Minibinder design against a DUF3168 domain-containing protein

The site on this DUF3168 domain-containing protein posed a mixed chemical problem. A strand offered backbone groups for hydrogen bonding, while the surface around it combined tyrosine rings with charged side chains, all to be matched by one small fold. All binding effects and structures described here were computed, not measured.

Target sequence: MLYLKDIKDWLKTFNVAEHYYIGKLDNKQDKSLGVYQRKTSNPPRICYGDLKSYEVKPVSLLIHWNNDADDTERKAFELYRKMAEARNILINNVEIVYVSLLSSEPIDVGTDDNNIYERVIEVDFYYKVEKGE

Starting binder: GPNPGDLFEKRLVVVLNGEVYPFTYEVPRLDVEELIQVVRDYLDDEGLLEENDLVFDDDDLFIDVQLDEDGDIVKAVVIVDPN

Modelled complex:
């Protein structure tokens, strides 16, 4: 119900990056944001009662920025802060009830093979689903 | 049996009526039954039950937990949906 393309489109509204990708980003392109489904080993969710269903979309955001570590840190934190401050979120008519940022700041993962600095934001989107979805 | 006092910080989030309430709870171990009681007590202590005219019912909960290797809760998100 909540798809990576829709999350990417929502992230574009923050106007932080210049290029946006789902799946695979162009590793030679500066100022890019990749949106990926994150692998998780978390146990099954628990839902009590028969009312509404909620689901969790585990996502990894790769900020693939430029050859300047300070620019990369600042830009990644700008995105992080905007996500942390977001309220009343509708993503393609899907109600997001909680955006869980899994670390206290974007994770520095160094440079790729092209000397472009990268940071990762790990996030879970908790969203409302209709019965039968 | 008595635990010699190793307390671990559990990171908890309650979501109610579009508002997010993060807090911590320090105990040696946390299971789902105690988590539900902790959430109830939190909502009551903060006046949120009264403010929202809410009768707490564990059937109104969606609970997402992160467990360690021993099955102990380390993080939880509890969505309270009374409708």
């Amino acid at each position: 119900m909540l798809y990576l393309k829709d999350i990417k489109d929502w992230l574009k509204t923050f106007n932080v990056a210049e290029h946006y990708y789902i799946g695979k980003l162009d590793n030679k392109q500066d100022k890019s944001l990749g949106v990926y489904q994150r692998k998780t080993s978390n146990p099954p969710r628990i839902c009590y009662g028969d009312l509404k269903s909620y689901e969790v979309k585990p996502v990894s955001l790769l900020i693939h920025w430029n050859n300047d570590a300070d620019d990369t840190e600042r830009k990644a934190f700008e995105l992080y802060r905007k996500m942390a401050e977001a309220r009343n979120i509708l993503i393609n008519n899907v109600e997001i009830v909680y955006v869980s940022l899994l670390s206290s700041e974007p994770i520095d993962v160094g440079t790729d093979d092209n000397n472009i600095y990268e940071r990762v934001i790990e996030v879970d989107f908790y969203y409302k689903v209709e019965k039968g979805e | 049996g008595p635990n010699p006092g190793d307390l671990f910080e559990k990171r908890l989030v309650v979501v109610l009526n579009g508002e997010v309430y993060p807090f911590t709870y320090e105990v040696p171990r946390l299971d789902v039954e105690e988590l539900i009681q902790v959430v109830r007590d939190y909502l009551d202590d903060e006046g949120l039950l009264e403010e929202n005219d809410l009768v707490f019912d564990d059937d109104d909960l969606f609970i997402d937990v992160q467990l360690d290797e021993d099955g102990d809760i380390v993080k939880a998100v509890v969505i309270v949906d009374p409708n």

In the starting model, binder strand 3 ran along target R45 to Y48. Binder V13, V15, V20 and V77 gathered around target Y98, binder F62 and I79 lay against target Y54 and Y126, and the binder's helix reached target I46 and Y48. Each variant was built from, and compared with, the best design so far, called the template. All substitutions were in the binder.

V65A shortened a strand 3 valine that only grazed target P43. Predicted affinity increased, and the variant became the template. A65 lightly touched target P44, R45 and I46, while binder Q66 gained contact with target P43, and binder L67 with target P44 and I46. Backbone hydrogen bonds to target Y48 and G49 were lost. The smaller side chain may have let this end of the strand settle closer.

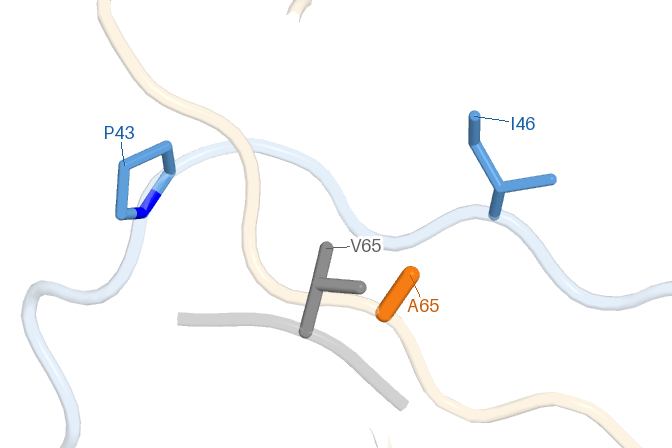
V65A beside target P43 and I46, with the old side chain in gray, the new one in orange and target residues in blue. Here and below, any dashes link polar atoms that lie close in one sampled model; the text counts only contacts that most of the models share.

I36Y/L61V/V77L changed a helix residue resting on target Y48, a strand 3 residue brushing target Y48 to D50, and a strand 4 valine against target Y98 and Y126. Predicted affinity decreased sharply. The binder shifted, and although L77 still met both tyrosines, neither Y36 nor V61 held a steady contact. Extra bulk at 36 or 77 could have displaced it.

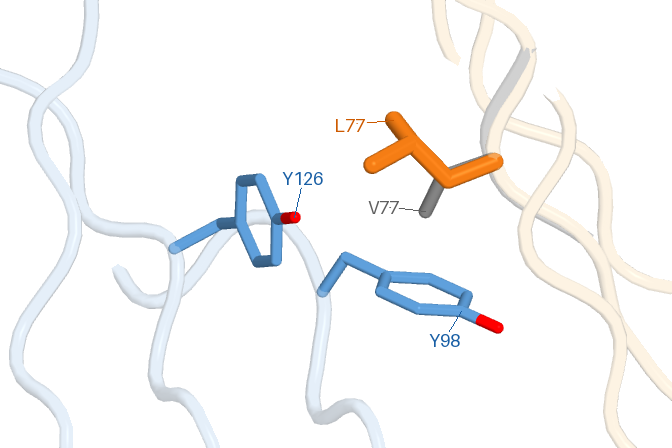
V77L with target Y98 and Y126, the old binder superimposed on the new pose.

In V20P/D64T, the old strand 2 valine touched target Y98, and the strand 3 aspartate formed a salt bridge with target R45 and a hydrogen bond with target Y126. The pair increased predicted affinity and was carried forward. P20 stayed on target Y98, T64 kept the packing and hydrogen bond without the salt bridge, and binder E19 gained a salt bridge to target R87. A charge at 64 thus seemed dispensable, though either substitution could have supplied the gain.

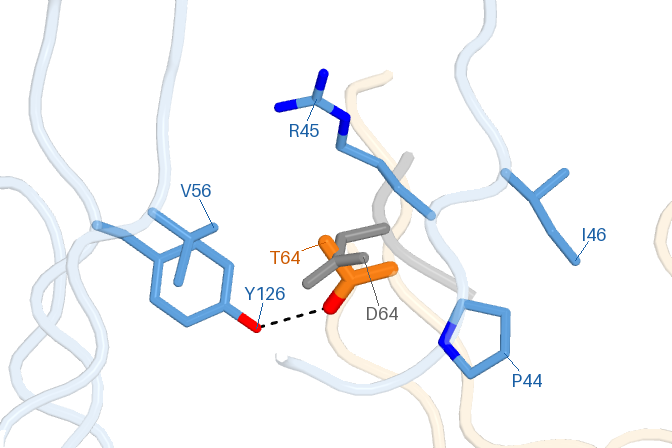
D64T among target R45, I46 and Y126.

V15M/T64Y/A65W enlarged three residues: V15 in strand 1, on target Y98; T64, on target R45 and Y126; and A65, now on target I46. A large decrease in predicted affinity followed. M15 kept its partner, Y64 extended to target Y54 and V56, and W65 lay on target R45 and C47, but binder F62 and I79 both lost target Y126. The new rings may have made their contacts at the expense of existing packing.

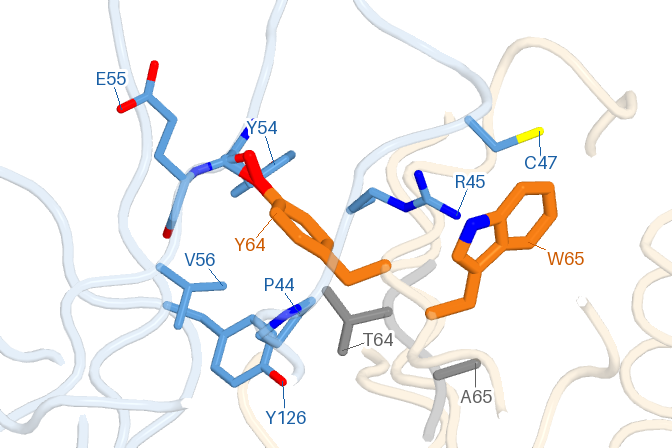
T64Y/A65W with target R45, C47, Y54, V56 and Y126.

I63M replaced a strand 3 isoleucine that leaned on target Y48. Predicted affinity decreased. M63 touched target I46 and Y48, and backbone hydrogen bonds formed to target I46, Y48 and G49, but binder V32 came away from target Y48. That loss, or the cost of ordering a flexible methionine, may have outweighed the added bonds in this template.

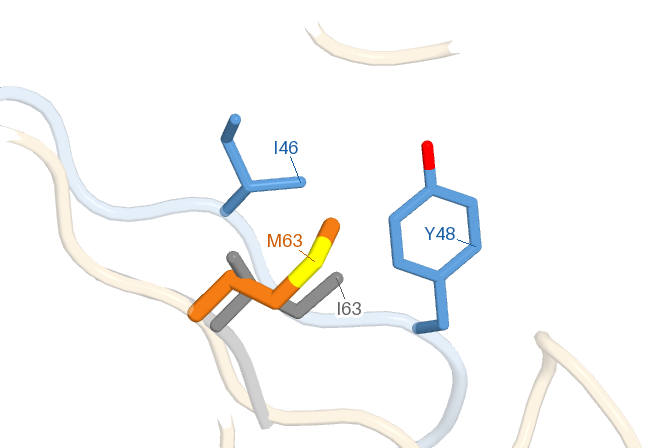
I63M next to target I46 and Y48.

D59H/L61A/V77K altered loop residue D59 and nearby L61, both just touching target Y48, along with the valine on target Y98 and Y126. Predicted affinity decreased steeply, and the binder could not be placed reliably. Burying a lysine's charge against the two rings was a plausible cause, but there were no dependable contacts to confirm it.

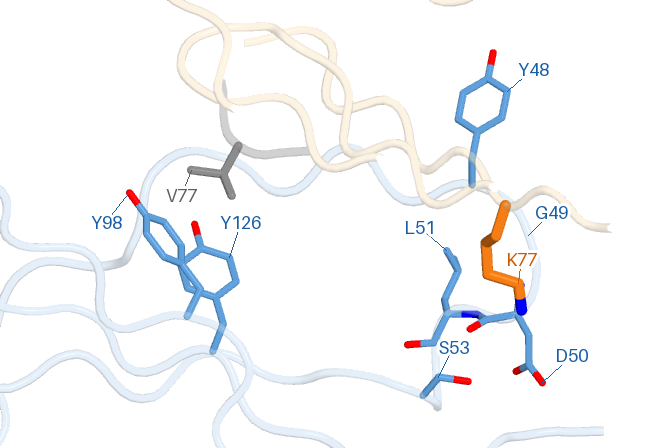
V77K near target Y98 and Y126, the variant superimposed on the earlier design's pose.

F62V/N83D replaced a strand 3 ring lying against target C47, Y54 and Y126, and a terminal asparagine with no stable partner. The result was a large decrease in predicted affinity. V62 retained only target Y54, and D83 skimmed target K52. Binder T64 lost its hydrogen bond to target Y126, and binder I79 its packing there, suggesting that the phenylalanine had supported its neighbors as well as filling space.

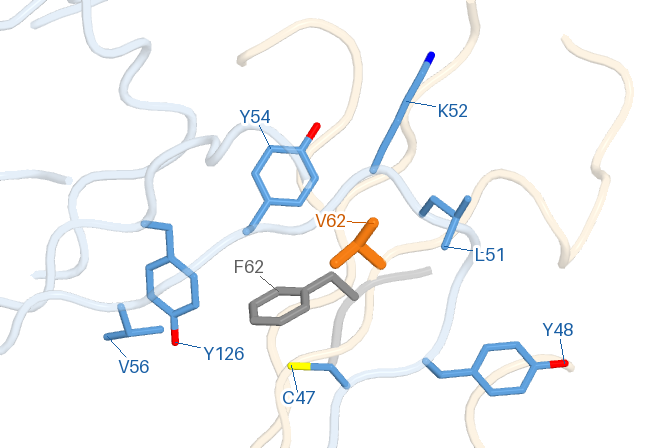
F62V amid target C47, K52, Y54 and Y126.

D6E/F8V/I63M combined changes at a loop position and a strand 1 position, neither in steady contact with the target, with another replacement of the isoleucine on target Y48. Predicted affinity increased, and all three entered the template. E6 and V8 still had no lasting contacts. M63 packed against target C47 and Y48 and paired with their backbone, while binder D58 and L67 gained hydrogen bonds to target Y48 and N42, respectively. Since I63M alone had been unfavorable, one or both of its companions evidently mattered, perhaps through the binder's own fold. The contacts did not show how.

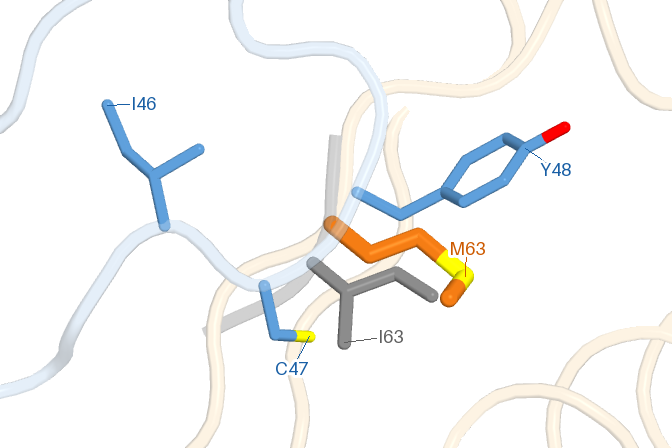
I63M with target I46, C47 and Y48.

V32S/L61Y changed a helix valine contacting target C47 and Y48 and a leucine that now also rested on that tyrosine. Predicted affinity decreased greatly. Both new residues still touched target Y48, and Y61 made a backbone hydrogen bond with target D50, but binder D58 and D59 lost their hydrogen bonds to target Y48 and K52. A small polar group and a large ring probably fitted this corner less well than two aliphatic side chains.

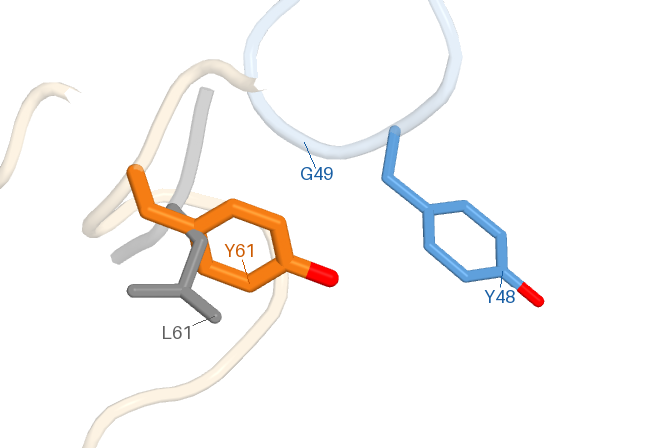
L61Y beside target Y48 and G49.

V32T/V77W replaced the same helix valine, on target C47 and Y48, and the valine on target Y98 and Y126. This brought a steep decrease in predicted affinity, with no trustworthy binding arrangement. Tryptophan may have been too large for the space by the tyrosines, although the added hydroxyl at 32 could also have contributed.

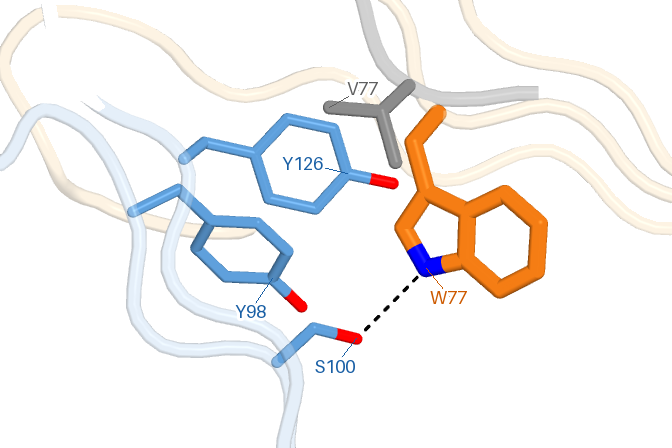
V77W with target Y98, S100 and Y126.

Before A65Q/N83Q, the alanine touched target C47 and shared a backbone hydrogen bond with target R45, while the asparagine grazed target K52. The substitutions decreased predicted affinity by a wide margin. Q65 kept both interactions, Q83 had no steady partner, and binder D81 gained a salt bridge to target K128. These contacts did not explain the result, though it agreed with a preference for a small residue at 65.

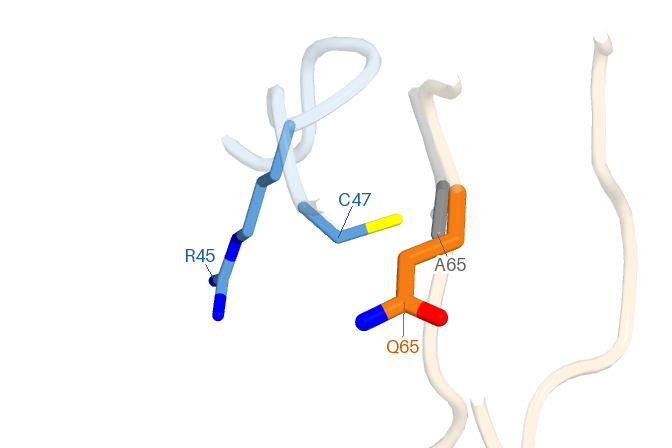
A65Q alongside target R45 and C47.

F62I/I79L/N83Q changed the phenylalanine spanning target I46, K52, Y54 and Y126, the strand 4 isoleucine on target Y54, V97 and Y126, and the terminal residue near target K52. Predicted affinity decreased strongly. Both I62 and L79 kept target Y54 but lost target Y126, and Q83 made no stable contact. As with the F62V variant, hydrophobic character alone seemed insufficient without the shape to reach that ring.

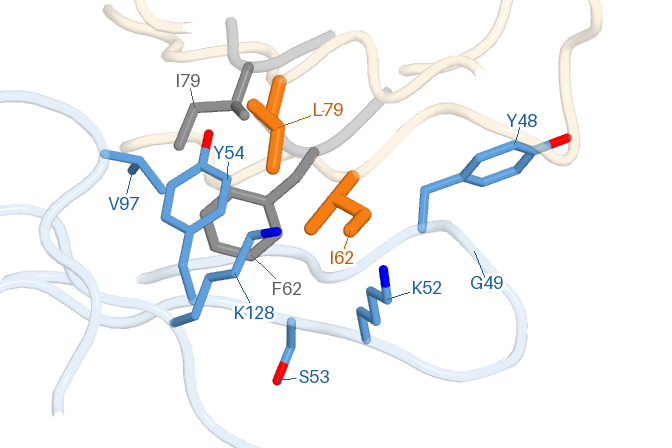
F62I/I79L with target K52, Y54 and V97.

V13E/I36P/D58I affected a strand 1 valine on target Y98, the helix isoleucine on target Y48, and a loop aspartate linked to target Y48 by a backbone hydrogen bond. There was a large decrease in predicted affinity. E13 hydrogen-bonded to target Y98, and P36 and I58 both touched target Y48, but the hydrogen bond at 58 disappeared. Proline may have disturbed the helix, and partly burying a glutamate may have added to the cost.

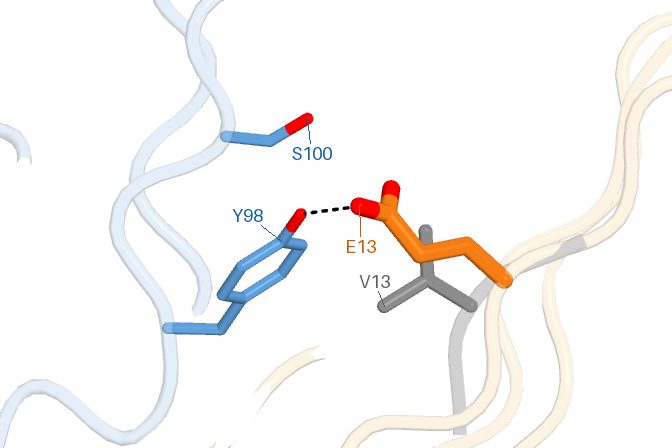
V13E near target Y98 and S100.

G18Y/Q66L replaced a loop glycine in faint contact with target R87 and V97, and a strand 3 glutamine that lay on target P44 and hydrogen-bonded to the backbone of target N42. Predicted affinity decreased sharply. Y18 packed broadly and bonded to the backbone of target N88, I89 and I96, but L66 lost the glutamine's hydrogen bond and scarcely reached target P44. Binder D58 and D59 also lost their hydrogen bonds, so the new patch apparently could not offset the losses elsewhere.

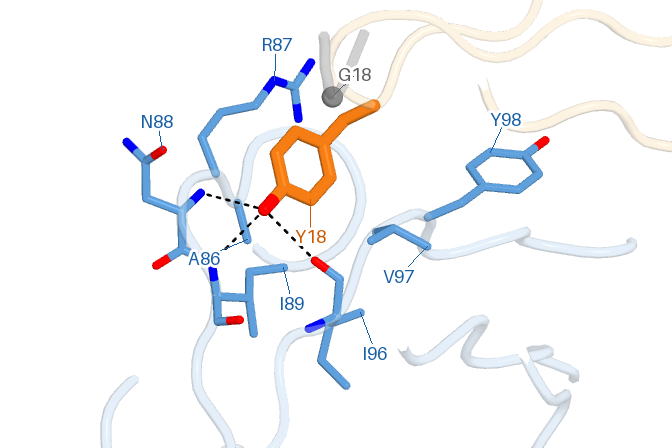
G18Y among target R87, N88, I89, I96 and V97.

V77I added one carbon to the valine against target Y98 and Y126. Predicted affinity decreased greatly. I77 kept both partners, yet binder V32 lost target C47, and binder D58 and D59 lost their hydrogen bonds. This lone substitution suggested a tight space, where even modest extra bulk disturbed distant contacts, consistent with the variants carrying leucine, lysine or tryptophan here.

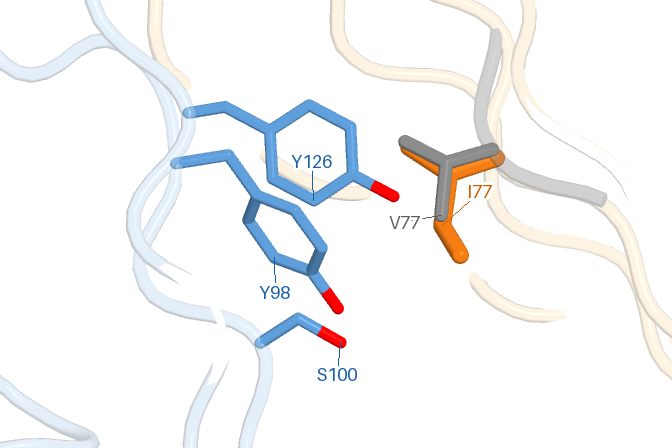
V77I against target Y98, S100 and Y126.

V15I/M63I/T64D enlarged a valine on target Y98 and reverted two residues: M63, paired with target C47 and Y48, and T64, on target R45, I46 and Y126. Predicted affinity decreased. I15 kept its contact and D64 regained the salt bridge to target R45, but I63 lacked the backbone pairing and D64 did not touch target I46. The restored charge pair probably did not compensate for a looser strand.

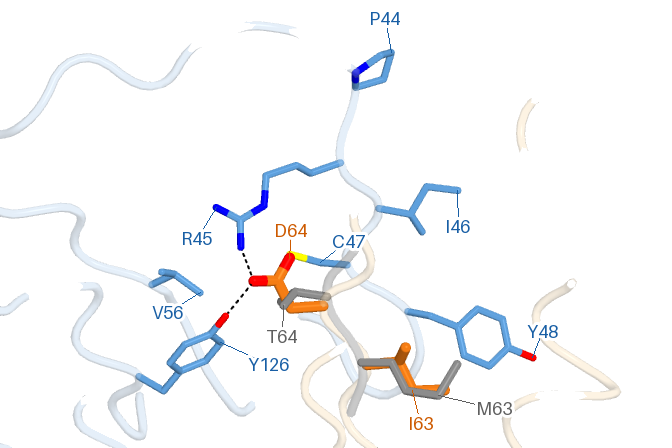
M63I/T64D with target R45, I46, C47, Y48 and Y126.

The best design overall carried D6E/F8V/V20P/I63M/D64T/V65A. It showed a large increase in predicted affinity over the start, and its interface was modelled with confidence.

Final binder: GPNPGELVEKRLVVVLNGEPYPFTYEVPRLDVEELIQVVRDYLDDEGLLEENDLVFDDDDLFMTAQLDEDGDIVKAVVIVDPN

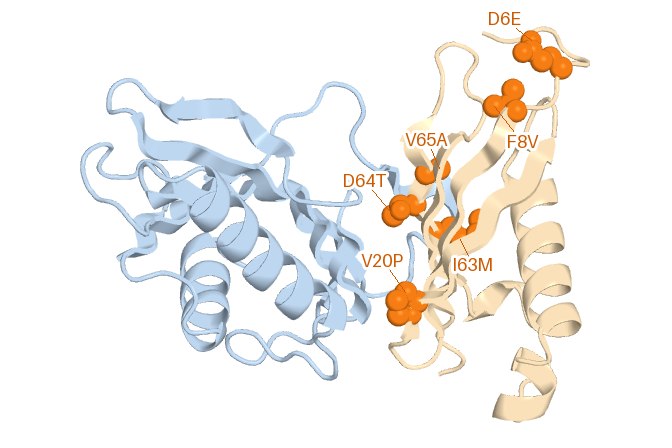
The whole final complex, with the target in pale blue, the binder in pale orange and side chains that differ from the start as orange spheres.

The predictions favored a binder whose strand 3 followed target N42 to Y48 through backbone hydrogen bonds, with an aromatic ring at 62, threonine at 64, a small alanine at 65 and a hydrogen-bonding glutamine at 66. Methionine at 63 was favored only in the company of D6E/F8V. Around target Y98, Y126 and Y54, they favored compact nonpolar side chains at binder positions 13, 15, 20, 77 and 79, most clearly valine at 77. Target Y48 was best served by the binder's aliphatic V32, I36 and L61, with the loop at D58 and D59 hydrogen-bonded nearby.

The changes to avoid, by these predictions, were enlarging binder position 77 or 65, removing the ring at 62, and placing polar groups or a helix proline in the nonpolar contacts, although most of that evidence came from combined substitutions. Added contacts were no guarantee of higher predicted affinity, particularly when packing on target Y126 or the loop's hydrogen bonds were lost in exchange.